# Tuning a nanobody against a RelE-family toxin

Our target was a RelE-family toxin from Parasutterella, one component of a toxin-antitoxin system. The site combined a helical face, rich in charged and hydrophobic side chains, with a neighbouring strand near the N-terminus.

The target sequence, possibly one domain of the protein: MPRYEIYFFSEDVRLGIEAMPLKIRARLKYLLDKMEVFGSDLGEPHTKTLTGYPGLFEVRAKAAGGNGRVFYCTKVGREIWLLHSIIKKTQKTPKGDLEIAYNRLKELKSGN

The starting nanobody, 121 residues long: QVQLVESGGGLVQAGGSLRLSCAASGYTFDISKYGWFRQAPGKEREGVAAMILDTGTLLYADSVKGRFTISRDKGKNTVYLQMDSLKPEDTATYYCAARLYRDRRSGFTHWGQGTQVTVSS

Computed backbone of the complex, before any changes:
Amino acid sequence: MPRYEIYFFSEDVRLGIEAMPLKIRARLKYLLDKMEVFGSDLGEPHTKTLTGYPGLFEVRAKAAGGNGRVFYCTKVGREIWLLHSIIKKTQKTPKGDLEIAYNRLKELKSGN
Amino acid sequence: QVQLVESGGGLVQAGGSLRLSCAASGYTFDISKYGWFRQAPGKEREGVAAMILDTGTLLYADSVKGRFTISRDKGKNTVYLQMDSLKPEDTATYYCAARLYRDRRSGFTHWGQGTQVTVSS
């Protein structure tokens, strides 16, 4: 039975999301609920691929209090793995955050 | 335990309407979300609509928005999918699904056996 399931890469990812401002967390919950029903690619402006990072996606939770981003990938087609989160303060995603997320993606893909 | 049974499928002409029902039984107080999914022959199962009970949020696939309506009769533990302005591409087996509050994993964990909807041109 195909269903989309959401996993946290680690506890620090879960805690980072829980530390987001309340309205951003509510927006993120809405988007993750949509992913569980419709799949991991909700399309812009909600989700986006990241140039230079094959298989890495971001979901964008814009609300009062800021611009939350959660990096994720899929595993076995239906598992959605949340890899890293930030509150975006500038237009560009810091390269360090992209590298953290991508290294976690590679770890998941190599370890099965 | 939660069990889901769909009904209301059938054959209908394009432009017509059907109302699907999903009767939930067992430990229904633990249901946190209802979803309707469909699967056409040779295609992957896709989400159609969902009801998120803790927030009251209703979700619809773009392909059905404005034509389909999910609703619930809390007293009867029944969820409905009203399907209006039906098109041949809506032809599929329709499944009701639920997630429980106690489930440690995300996603829809309980599924009905499905009901066939066929829309002729």

Numbering ran sequentially along each chain, without an antibody scheme, and every mutation was in the nanobody. All structures and effects came from computation, and none from experiment.

## 1. F108I

The bottom line on F108I was much poorer predicted binding. F108, in CDR3, had rested against target E36 and V37, and with isoleucine the complex could not be modelled reliably. A branched side chain probably could not replace the ring's broad surface.

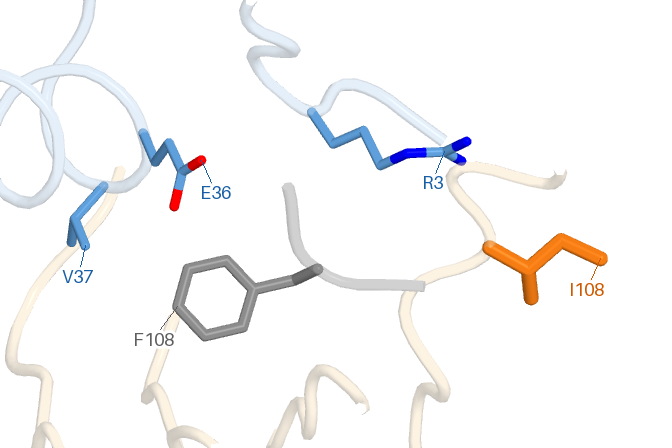
F108I laid onto the earlier pose near target R3, E36 and V37, with the old side chain gray, the new one orange and target residues blue. Here and below, any dashes link polar atoms that lie close in one sampled model; the text goes by what most predictions agree on, which may be fewer bonds.

## 2. F29S

With F29S, predicted binding improved relative to the starting design, and this mutant became the running best. Neither residue at this CDR1 position touched the target consistently, so the contacts did not explain the gain.

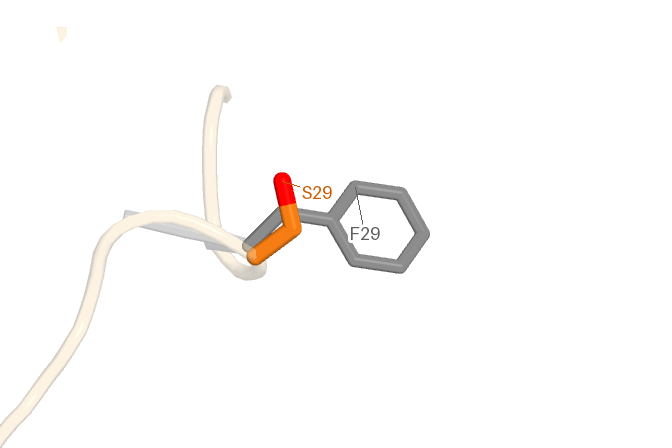
F29S, with no target residue close enough to draw.

## 3. L59F

Against the running best, L59F came out better in the prediction, and it was carried forward. Leucine in CDR2 had sat against target Y30, D33, K34 and F38, and phenylalanine kept those neighbours. Its larger ring presumably filled this partly aromatic patch more completely.

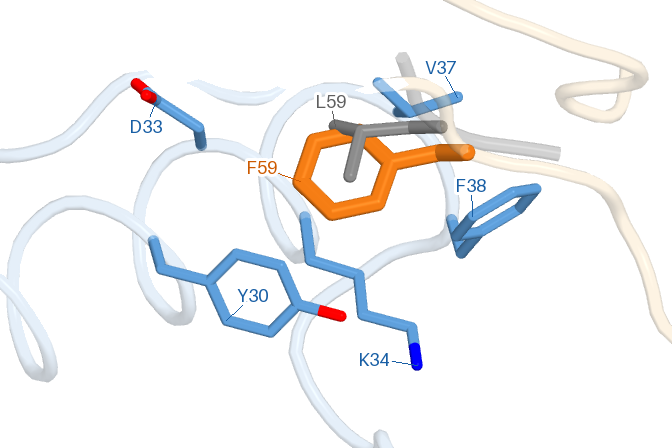
L59F beside target Y30, D33, K34, V37 and F38.

## 4. R105Y

The R105Y mutant was expected to bind far more weakly than the running best. R105, in CDR3, had formed a salt bridge with target E5, despite lying near positively charged R3. Tyrosine gave no dependable pose, perhaps because it could not supply that charge pairing.

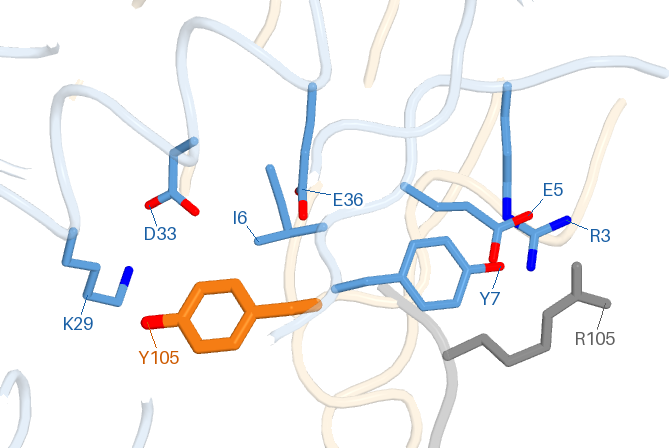
R105Y laid onto the earlier pose near target R3, E5, I6 and Y7.

## 5. S106Q

S106Q was a large predicted regression. This CDR3 serine had nestled against target I6 and hydrogen-bonded to its backbone, while its own backbone bonded to R3. Glutamine kept the R3 bond but lay against E5 and Y7 instead. Losing I6 may have loosened this loop's hold.

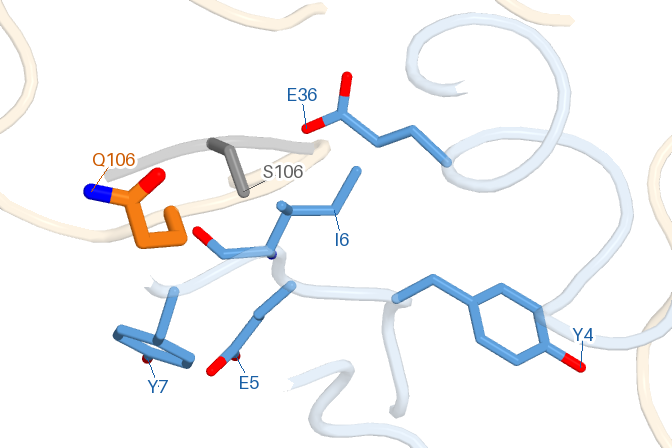
S106Q near target Y4, E5, I6, Y7 and E36.

## 6. I52Y and G107W

For I52Y with G107W, the verdict was much poorer predicted binding. I52 in CDR2 had leaned on target D33, and the backbone of G107 in CDR3 had hydrogen-bonded to E36. No credible complex emerged. Either bulky ring might have crowded the interface, and we could not separate their effects.

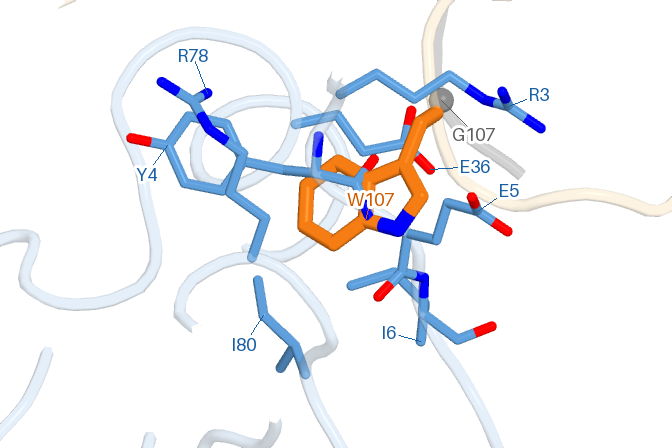
G107W laid onto the earlier pose near target Y4, E5, I6 and E36.

## 7. F59K

Relative to the running best, predicted binding deteriorated sharply with F59K. The ring that had covered target Y30, D33, K34 and F38 was gone, and the nanobody's placement became uncertain. A flexible positive side chain seemed ill suited to sit among aromatics and beside another lysine.

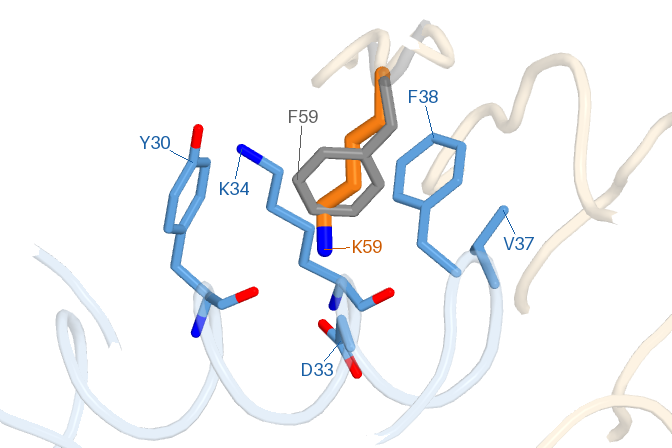
F59K laid onto the earlier pose near target Y30, D33, K34 and F38.

## 8. S106K

S106K came out worse in the prediction. Lysine retained the backbone bond to target R3 but lost serine's contacts with I6. Nanobody R105 traded its E5 salt bridge for packing and a backbone bond with I6, R99 gained a salt bridge to E36, and framework A61 left target F38. The new contacts apparently did not cover the losses.

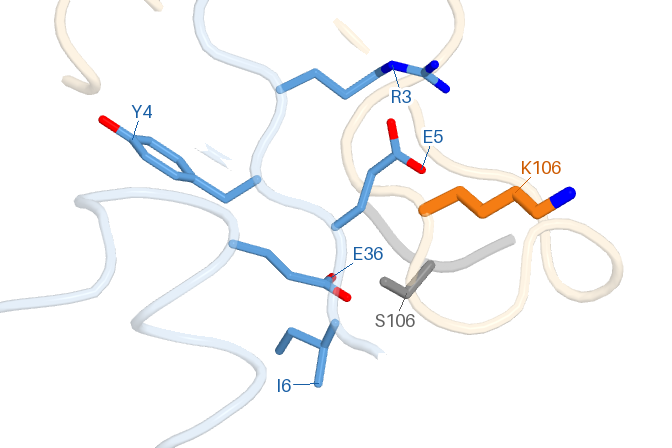
S106K near target R3, Y4, E5, I6 and E36.

## 9. K33R

The K33R mutant was expected to bind much more weakly. K33, in CDR1, had formed salt bridges with target D33 and E36. Arginine preserved the charge yet yielded no trustworthy pose, suggesting that lysine's compact tip mattered too.

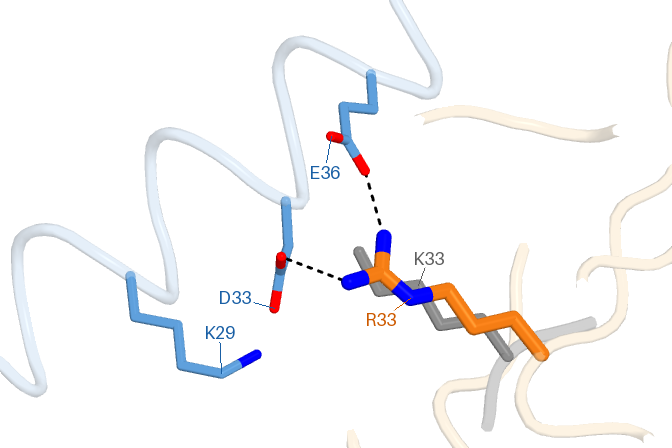
K33R beside target K29, D33 and E36.

## 10. F59G

F59G marked a steep predicted step back from the running best. Glycine left no side chain to cover target Y30, D33, K34 and F38, and the model found no convincing arrangement. Lost packing was the likely cause, possibly compounded by a more flexible backbone.

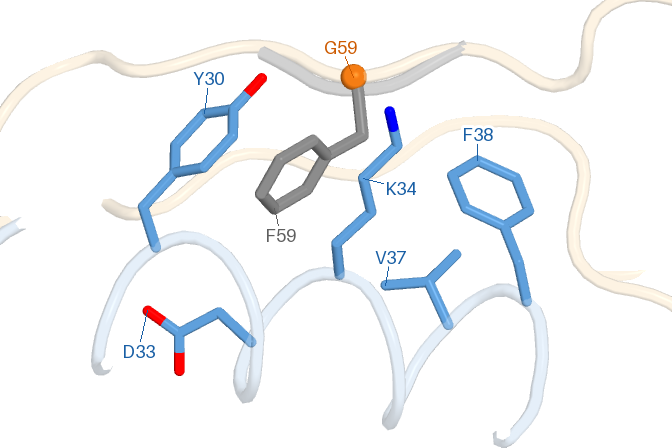
F59G laid onto the earlier pose near target Y30, D33, K34 and F38.

## 11. F59A and F108L

The upshot of F59A with F108L was far poorer predicted binding. Both rings on the target's helical face disappeared, one from the Y30 and F38 patch and one from E36 and V37. The pose became unreliable, consistent with earlier losses at each position, though neither mutation was tested alone.

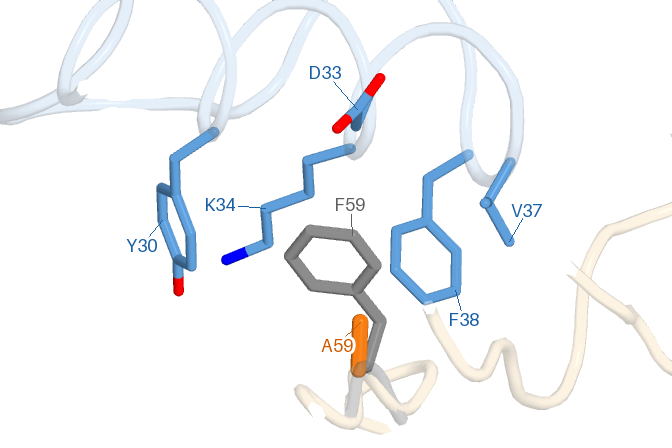
F59A laid onto the earlier pose near target Y30, D33, K34 and F38.

## 12. R105H

With R105H, predicted binding deteriorated relative to the running best. Histidine only grazed target R3, E5 and Y7, and nanobody S106 lost its backbone bond to R3. Shorter and mostly neutral, histidine probably could not stand in for arginine's salt bridge to E5.

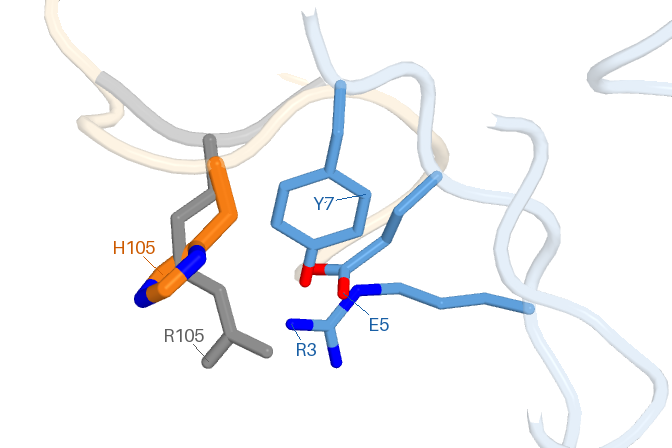
R105H near target R3, E5 and Y7.

## 13. S106K and G107Q

Together, S106K and G107Q came out far worse in the prediction. The original pair had held target R3, I6 and E36, whereas this mutant had no well-defined pose. S106K alone had cost less, so a side chain at 107 probably added to the damage.

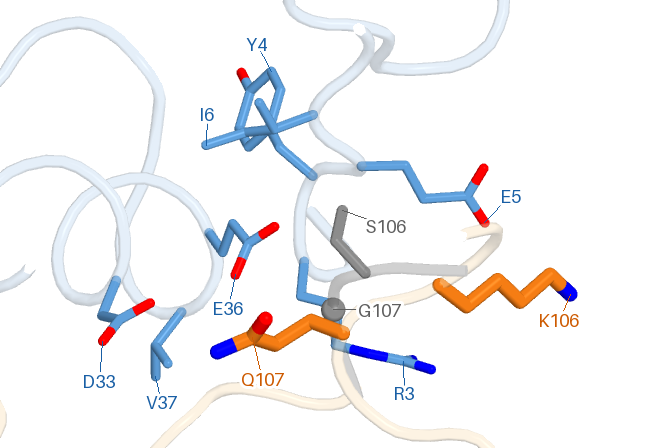
S106K and G107Q near target R3, E5, I6, E36 and V37.

## 14. G107R

The G107R mutant was expected to bind far more weakly than the running best. Glycine's backbone had bonded to target E36, and with arginine no reliable complex formed in the model, despite the acids nearby. That close approach may have left no room for a side chain.

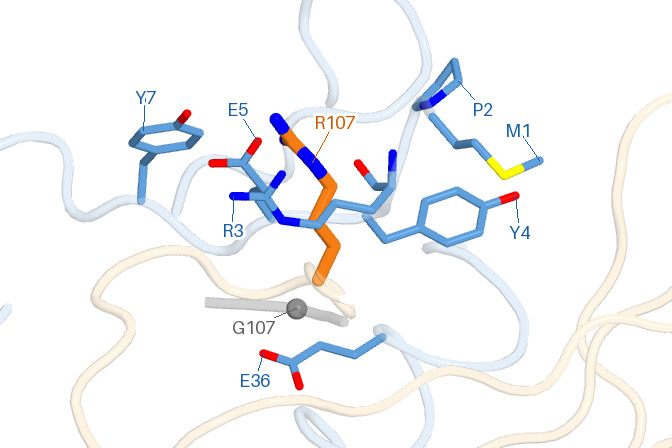
G107R laid onto the earlier pose near target R3, Y4, E5 and E36.

## 15. R99Q and S106Q

R99Q with S106Q was a predicted improvement, and both were carried forward. In CDR3, R99 had lacked a stable target contact, whereas Q99 hydrogen-bonded to E36. Q106 gave up serine's contacts and merely brushed target Y4, E5 and E36. Nanobody R105 left E5 and the repulsive R3, settling against target I6 and L32 with a backbone bond to I6.

Remember that S106Q alone had fared much worse. R99Q therefore changed its effect, perhaps by supporting a rearranged loop, but was never tested by itself.

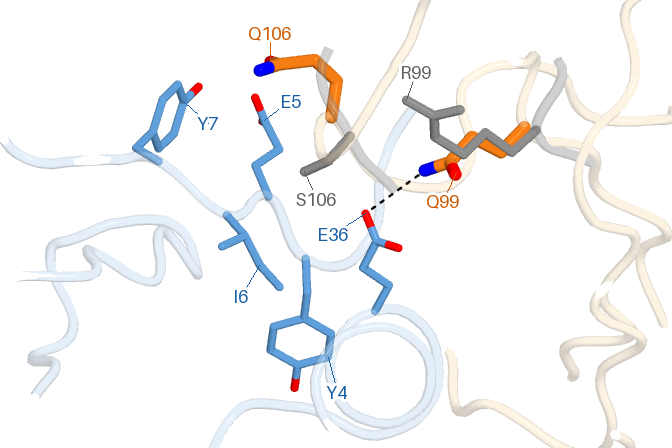
R99Q and S106Q near target Y4, E5, I6, Y7 and E36.

## 16. R105L

The bottom line on R105L was much poorer predicted binding. In the running best, arginine combined its contacts at target I6 and L32 with salt bridges to D33 and E36. Leucine left the pose unresolved, suggesting that hydrophobic packing without the charge was insufficient.

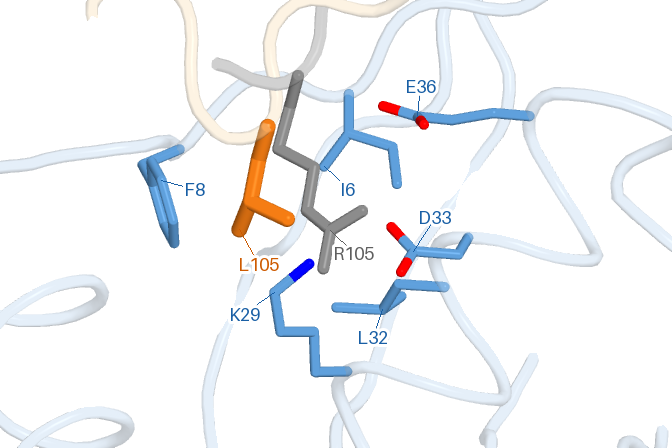
R105L near target I6, L32, D33 and E36.

## 17. F59L

Relative to the running best, predicted binding fell sharply with F59L. Leucine still touched target Y30, D33, K34 and F38, so contact partners alone did not explain the drop. As in the reverse mutation, the ring presumably fitted them better.

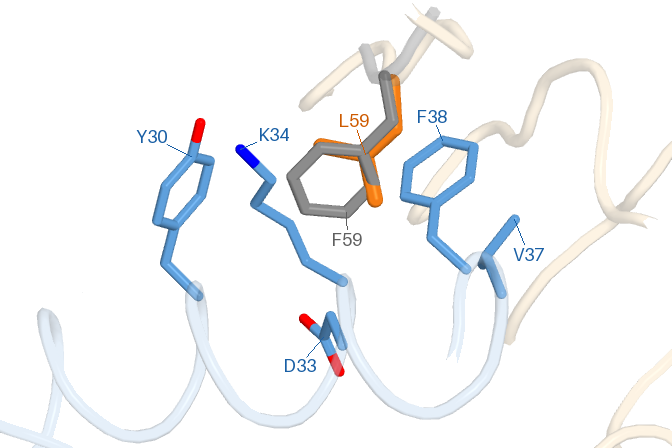
F59L beside target Y30, D33, K34, V37 and F38.

## What this target wanted

The best design overall was mutant 15, carrying F29S, L59F, R99Q and S106Q. Its interface was modelled with confidence, and its predicted binding was far better than at the start.

The final sequence: QVQLVESGGGLVQAGGSLRLSCAASGYTSDISKYGWFRQAPGKEREGVAAMILDTGTLFYADSVKGRFTISRDKGKNTVYLQMDSLKPEDTATYYCAAQLYRDRRQGFTHWGQGTQVTVSS

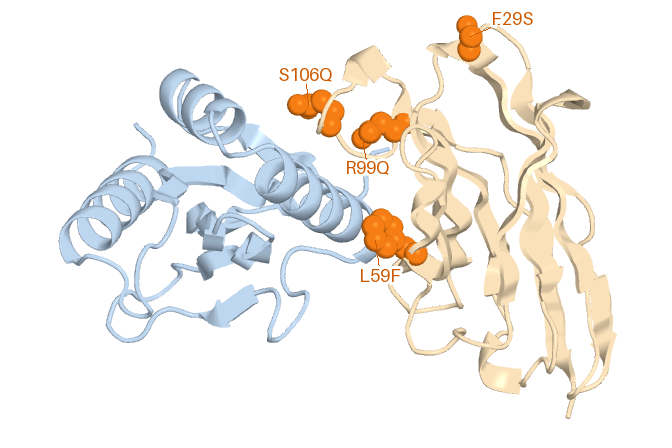
The final complex, with the target pale blue, the nanobody pale orange and side chains that differ from the start as orange spheres.

The predictions favored phenylalanine at nanobody position 59, over target Y30 and F38, and at 108, over E36 and V37. They favored lysine at 33 and arginine at 105, both pairing with target D33 and E36. Glycine suited 107, where the backbone met E36. Glutamine at 99 also bonded to E36 and was favored as a pair with glutamine at 106. Serine at 29 helped without direct contact.

Around this core, nanobody D54 and E44 formed salt bridges with target K29 and R78, while A50, I52, T57 and W111 added packing, though none was tested alone.

The predictions argued against smaller or charged replacements for the two rings, bulk at 107, arginine at 33, and losing the arginine at 105. They also disfavored lengthening 106 while arginine remained at 99.